Mutating a minibinder against a DUF3368 domain-containing protein

The surface this minibinder covers, on a DUF3368 domain-containing protein from Bacteroidota, is a mostly helical patch of aliphatic side chains bordered by charged ones. Nothing here is measured: structures and outcomes alike are computed predictions.

Target sequence: MHKTIISDTSCLIILSKIGELDLLEKLYKRVITTQEIADEFGEPLPEWLIIETVFDKLRQQILELQIDKGESSAIALALEIKDSTIILDDFKARKVALRLGLTIMGTIGIIIKAKLNGILPSIKPILNSIKSTNFRISPELELQALKQANEL

Starting binder, 84 residues: SNKMLYLVEFLLAMKPKAGRSDVRYLIRFAKAIREGASDEELRRMFEGMTPAQRALFDRMAEILGIDPDDEDALERFVETVRKA

Computed backbone of the complex, before any changes:
Amino acid sequence: MHKTIISDTSCLIILSKIGELDLLEKLYKRVITTQEIADEFGEPLPEWLIIETVFDKLRQQILELQIDKGESSAIALALEIKDSTIILDDFKARKVALRLGLTIMGTIGIIIKAKLNGILPSIKPILNSIKSTNFRISPELELQALKQANEL
Amino acid sequence: SNKMLYLVEFLLAMKPKAGRSDVRYLIRFAKAIREGASDEELRRMFEGMTPAQRALFDRMAEILGIDPDDEDALERFVETVRKA
């Protein structure tokens, strides 16, 4: 069964900065995003990262009342695609997605999944690379990530 | 607070039932509030509502715990959305 993953801006930026954008392609056969997120990312997308168009623009506009434009486009797209997972790191966006019944994952969750699927030997070096970016990992989140990755 | 989330859920639920232009008007009104539109501009938008749009506003106010029949309902609605 092939899973579709919908990437948000923060995940693209973080994974690109640490040189691990390819994790998405290695984990999923269908990696998609929106034009709004591609614009926010601001760099050329790899050929395997496909831009899909949200059909229900009114739904996207309603979501924009609570969350930003990129997140709204990704959630609106996820609502149109069965069996998709959406990557969201922002608390408000995650809360909206969960209340709408969507399956979500965080950027750290992608890294844990890559380790558990044998793509990465360890998450520790990756977490250290992320800490050198603007992305904040609380001590509690780091401990949970190591535990979930079987690296405690 | 969850107030904007409740309005989002309401508007999503009403989208198939209400006129698209009516829902779009209420979206524009709420966005204008959050983007810092003047009280004078917001009053003009409110006074320009059709009966169908006003019915949506009244329901949105009720969701926020505001009695739409109160004389200060518009002011309370604007203040609540501005802060959310």

The binder's first helix lays M4 against target L65, V8 and L11 against I62, L12 against R59, I62 and L100, and L5 across K95, V96 and R99. Its N2 hydrogen-bonds to target K95, while E9 and K15 form salt bridges with R99 and D56, respectively. From the second helix, R20, V23 and I27 cover target L58, and A30 meets L65. Throughout, residues numbered up to 34 are the binder's, and those from 56 onward are the target's. Each round mutates the baseline, the best design so far.

Round 1 puts L5D+R20H+R24M+A30Y in the binder, likely making it far poorer than the baseline. D5 forms salt bridges with target K95 and R99 but gives up V96, and Y30 hydrogen-bonds to the L65 backbone. Meanwhile N2, M4 and L12 lose contacts, so the new polar pairings may come at the expense of the first helix's fit.

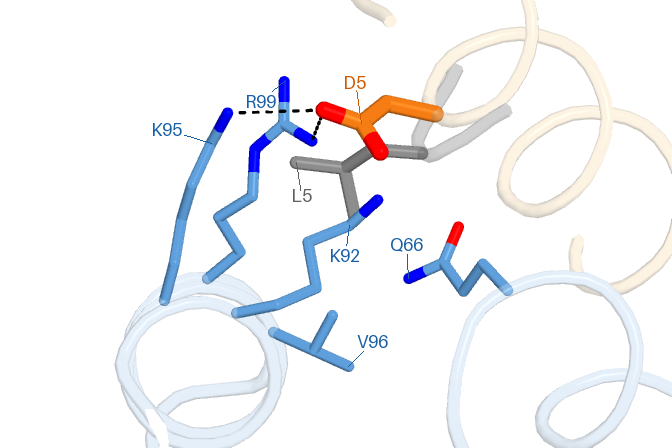
L5D beside target K95, V96 and R99, with the old side chain gray, the new one orange and target residues blue. Throughout, dashed lines are the polar contacts of just the one model drawn; some don't hold up in repeat predictions, and the text doesn't count them.

Round 2 tries L5Q+E9D+L12W+R34F, and the verdict is a large predicted loss. The variant cannot be placed reliably on the target, so there are no new contacts to read. Disturbing both L5 and L12, which covered target V96, I62 and L100, is a plausible cause.

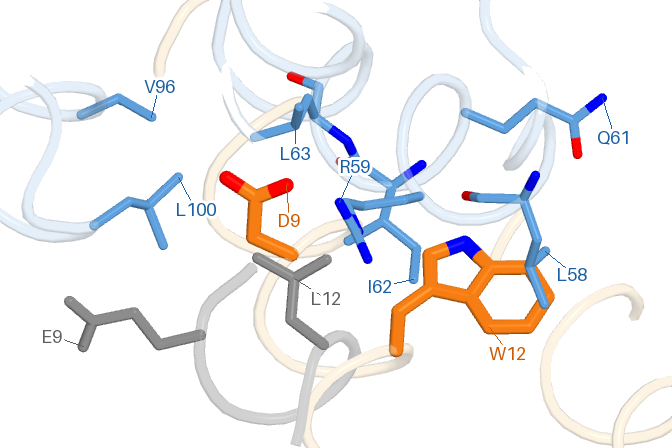
L12W and E9D overlaid on the baseline pose, near target R59, I62, V96 and L100.

The L5K+L11S+V23I+K31Y variant of round 3 is dropped, predicted to bind far worse. Its position on the target is also uncertain. I suspect that lysine is unwelcome beside target K95 and R99, and that serine is a poor cover for I62, but neither is tested alone.

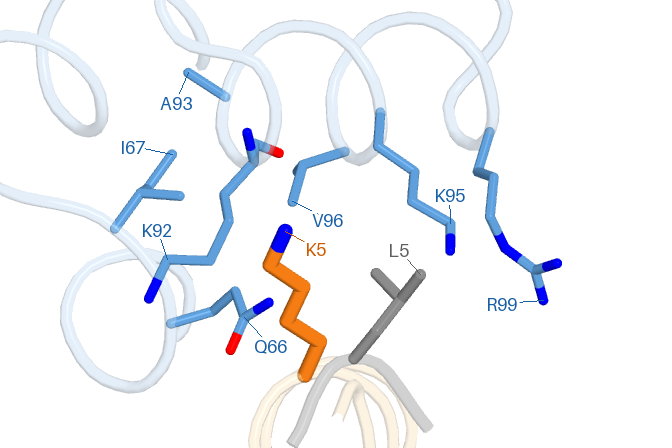
L5K overlaid on the baseline pose, near target K92, K95, V96 and R99.

With V23P+R24Q+K31R+R34A, round 4 likely gives a much poorer binder, and no dependable binding mode emerges. Of the replaced residues, only V23 had a firm contact, with target L58. Proline lacks the backbone NH that helical hydrogen bonding needs, so it may distort the second helix.

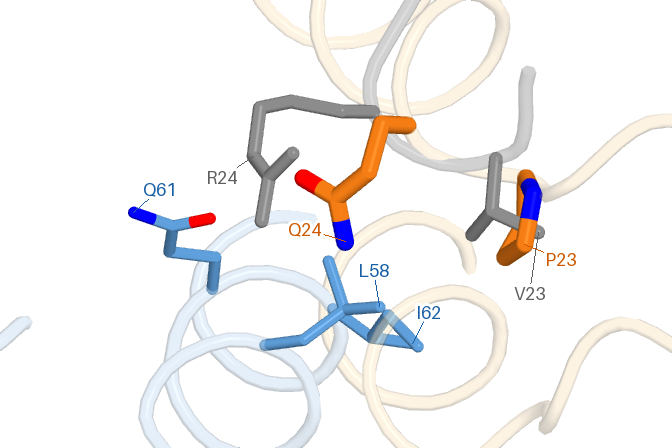
V23P and R24Q overlaid on the baseline pose, with target L58, Q61 and I62.

Round 5 tests M4N alone, for a large predicted loss. Methionine lay against target L65, whereas asparagine hydrogen-bonds to that residue's backbone. With nothing else changed to compensate, the bond seems a poor exchange for nonpolar contact, perhaps because the amide must shed water to make it.

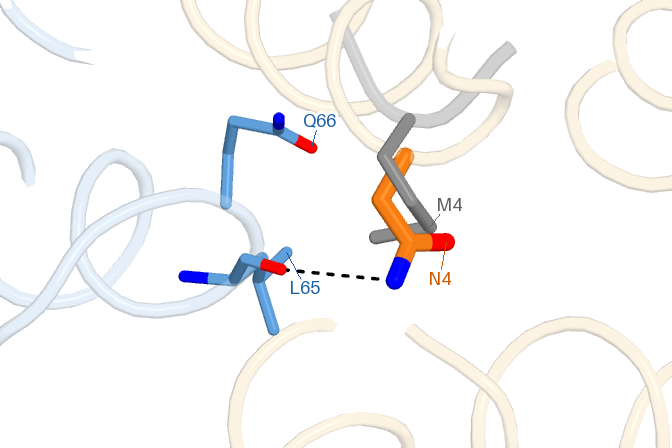
M4N next to target L65 and Q66.

The N2Y variant in round 6 brings neither gain nor loss in predicted binding. Tyrosine keeps the hydrogen bond to target K95 and also leans against that residue, while binder K31 picks up Q61. These additions apparently count for little, and N2 stays.

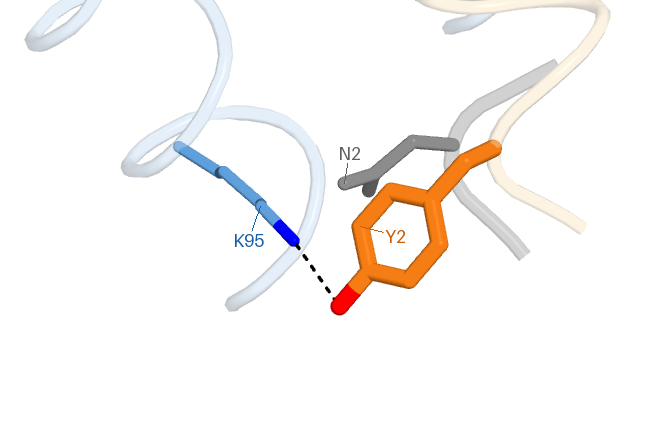
N2Y next to target K95.

Round 7 introduces Y6E+I27V+R34K, likely a better binder than the baseline. Position 6 gives up a glancing contact with target R99. The smaller V27 keeps Q61 and I62 but releases L58, which binder R24 now meets, and K34 settles against L65, which arginine only grazed. The second helix may sit more comfortably, though no single mutation can be credited. All three carry forward.

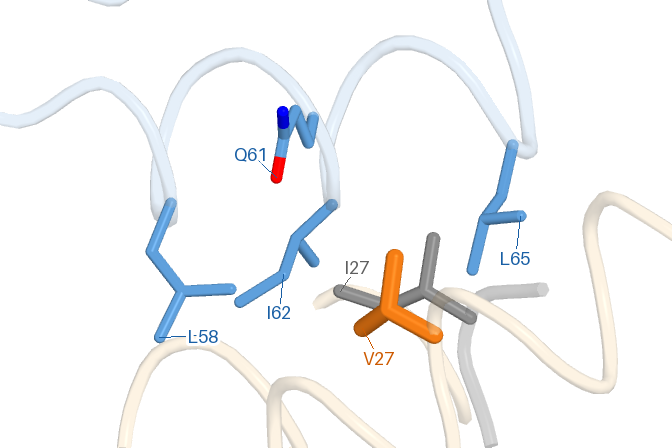
I27V among target L58, Q61, I62 and L65.

For E9Q+R20F+A30Y+K34V in round 8, the verdict is a predicted loss. Q9 reduces the salt bridge with target R99 to a hydrogen bond and close contact. F20 stays on L58 but cannot make the bridge to D56 that R20 has in this baseline, and V34 lets go of L65. A new hydrogen bond from Y30 to Q66 seems insufficient compensation.

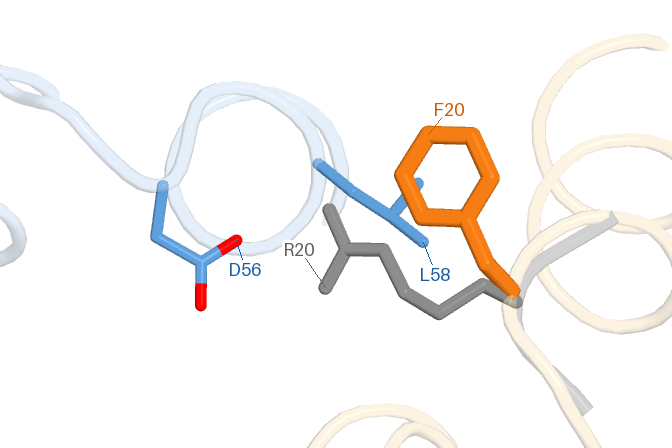
R20F beside target D56 and L58.

Round 9's M4S+E9Y+R20A+K34W variant is predicted to bind about as well as the baseline, which stands. Y9 trades its salt bridge for packing against target V96 and R99, and binder E6 takes over the pairing with R99. A20 loses D56, while S4 and W34 move from L65 to Q66. Gains and losses may cancel, so M4 and R20 can be replaced in some company.

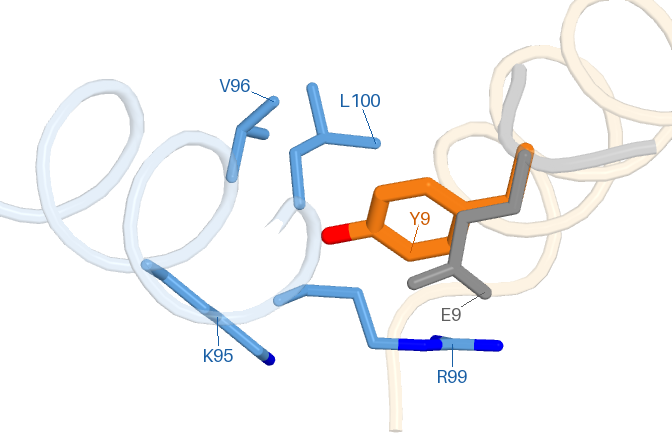
E9Y with target K95, V96, R99 and L100.

In round 10, V8L+R24E+K34R likely makes a poorer binder. V8 touched both target I62 and L63, but the longer leucine keeps only L63, and binder M4 comes off L65. R34 swaps packing against L65 for a backbone hydrogen bond, while E24 stays on L58. Thinner coverage of the hydrophobic patch is a reasonable explanation.

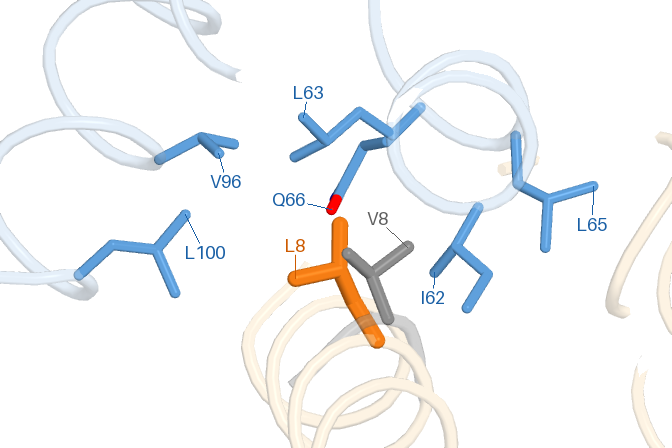
V8L amid target I62, L63, L65 and Q66.

Round 11 tests L5F+L11A+V27I and returns a large predicted loss. The contacts do not explain it: F5 adds target Q66 and V96 to K95 and R99, A11 still meets I62, and I27 keeps Q61 and I62. Alanine may simply bury much less of I62 than leucine did.

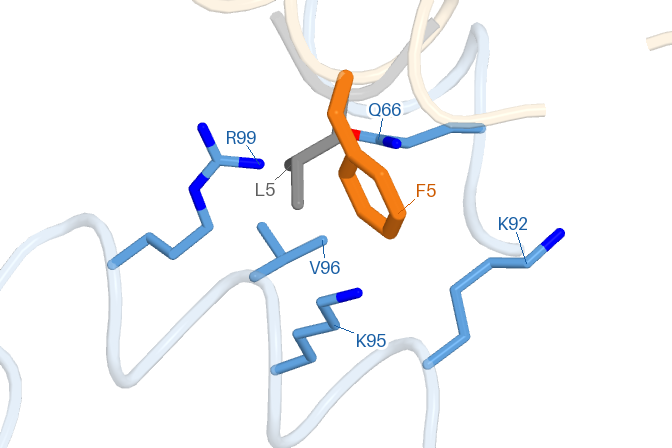
L5F beside target Q66, K95, V96 and R99.

The V8T+L11F+R20V+V23L variant of round 12 is discarded, with far weaker binding expected. T8 hydrogen-bonds to target Q66 but loses L63, and V20 abandons D56 and nearly leaves L58. F11 spreads from I62 to L65, and L23 remains on L58. A hydroxyl and extra bulk may both fit badly on this nonpolar surface.

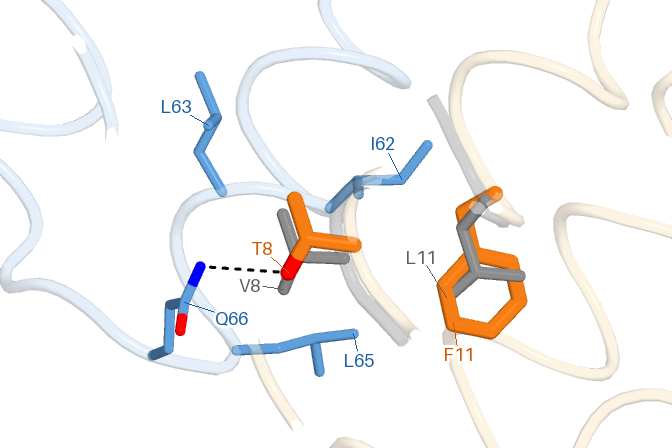
V8T and L11F with target I62, L63, L65 and Q66.

Round 13 brings L5E+R20F+R24H+K31R, likely a poorer binder than the baseline. E5 forms salt bridges with target K95 and R99, and R31 preserves the one with E64, but F20 forfeits D56. As in round 1, an acid at position 5 finds its charge partners in a variant that loses, hinting that leucine against their aliphatic stems serves better.

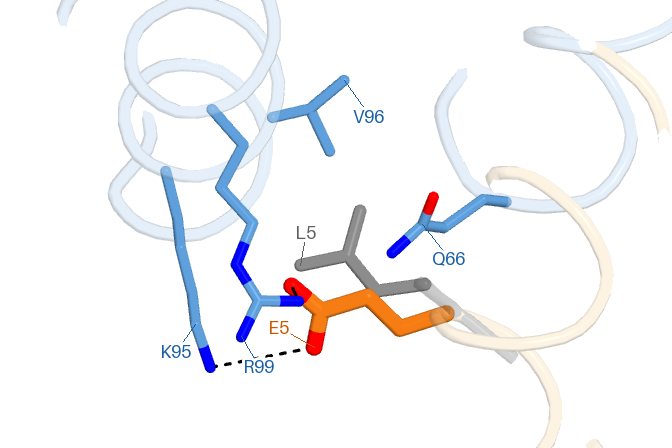
L5E beside target Q66, K95, V96 and R99.

The verdict on round 14, M4L+L12W+K34Y, is a large predicted loss, with no trustworthy placement on the target. M4 and K34 had covered target L65, and L12 sat among R59, I62 and L100. Both variants carrying W12 have ended this way, so the indole may be too large, although other mutations accompany it each time.

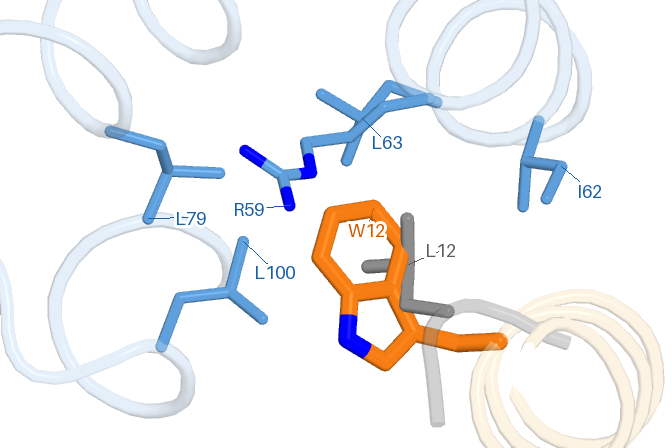
L12W with target R59, I62, L63, L79 and L100.

The K15L variant in round 15 is a keeper, predicted to bind better. Although K15 paired with target D56 at the start, it has no persistent contact in the current baseline. Leucine reaches L58, R59 and I62, apparently extending the first helix's hydrophobic face. Here the gain belongs to one mutation, and L15 joins the baseline.

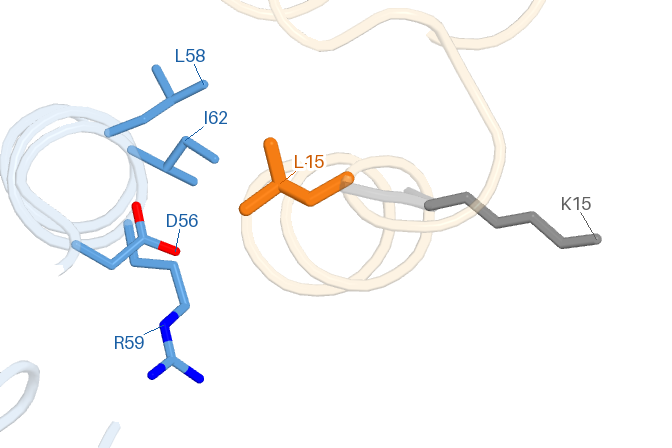
K15L near target D56, L58, R59 and I62.

Round 16 adds E6N+E9M+G19K+R24A, likely giving a better binder. M9 exchanges the salt bridge for packing against target R99 and L100, while N6 hydrogen-bonds to R99. A24 still meets L58, and K19, in a loop, has no lasting target contact. As in round 9, position 9 packs while position 6 supplies the polar partner, which may suit arginine's long stem and charged tip. The four are kept as a set.

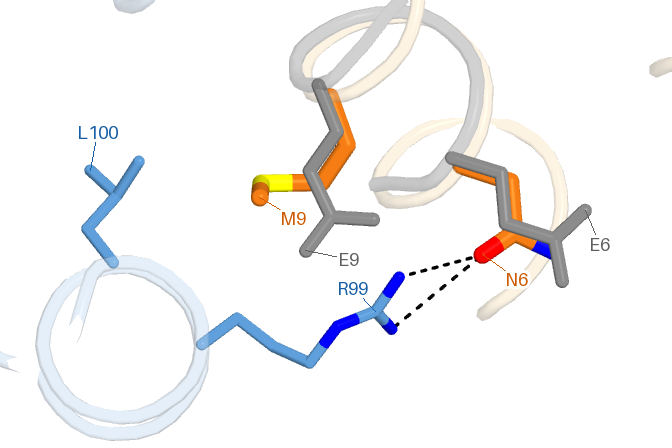
E9M and E6N beside target R99 and L100.

Round 17 tries N2D+L12Y+R20Y+A24E, for a predicted loss. D2 gains a salt bridge with target K95, while Y20 reduces the one with D56 to a hydrogen bond. Y12 reaches L79 but leaves I62, and binder V8 loses L63, again suggesting that an aromatic ring at position 12 unsettles the first helix.

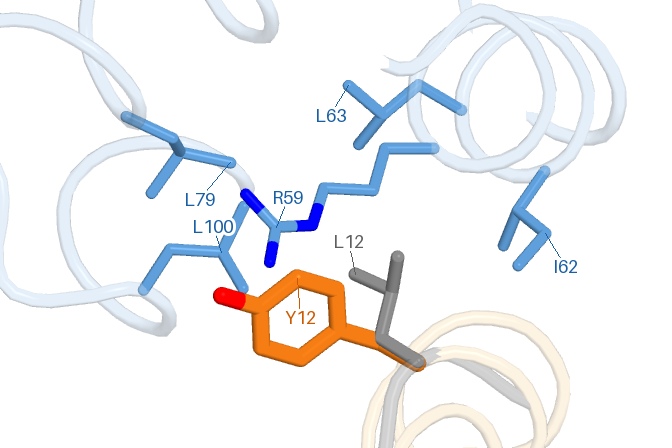
L12Y among target R59, I62, L63, L79 and L100.

The K31R variant of round 18 shows no clear change in predicted binding. Arginine keeps the salt bridge with target E64 and loses lysine's contact with L65. Either positive side chain seems to serve, and K31 stays.

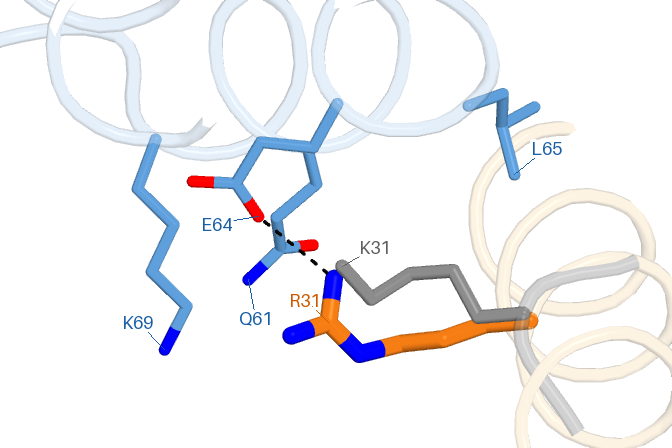
K31R with target Q61, E64, L65 and K69.

The best design is therefore the one from round 16, which differs from the start by Y6N+E9M+K15L+G19K+R24A+I27V+R34K. It is predicted to bind far better than the starting design, and its interface is modelled with confidence.

Final binder: SNKMLNLVMFLLAMLPKAKRSDVAYLVRFAKAIKEGASDEELRRMFEGMTPAQRALFDRMAEILGIDPDDEDALERFVETVRKA

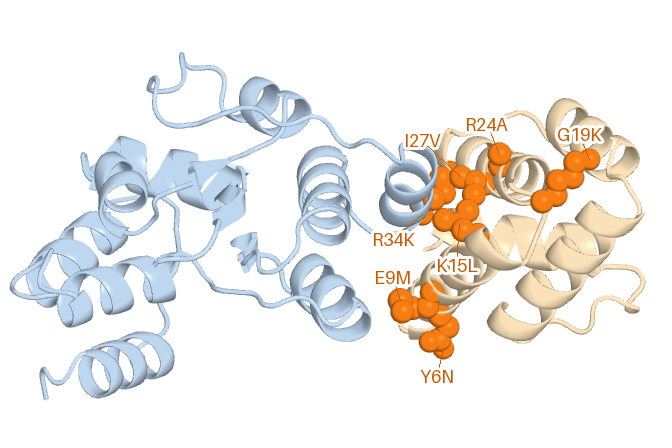
The whole final complex, with the target pale blue, the binder pale orange and side chains that differ from the start as orange spheres.

The predictions favor a binder that covers target L58, I62, L63, L65, V96 and L100 with moderately sized, nonaromatic hydrophobic side chains. On the first helix these are M4, L5, V8, M9, L11, L12 and L15, with single mutations directly supporting M4 and L15. On the second helix, small A24, V27 and A30 and the long K34 complete the cover, though their evidence comes only from combinations. Polar residues suit the rim: hydrogen-bonding side chains at binder positions 2 and 6 for target K95 and R99, and positive ones at 20 and 31 for D56 and E64.

The same predictions argue against asparagine at binder position 4 and, less directly because the mutations came in groups, against polar, charged or aromatic residues at 5, replacing V8, L11 or V23, and aromatic rings at 12 or 30. Above all, they discourage giving up well-fitted hydrophobic contact to gain a hydrogen bond or salt bridge.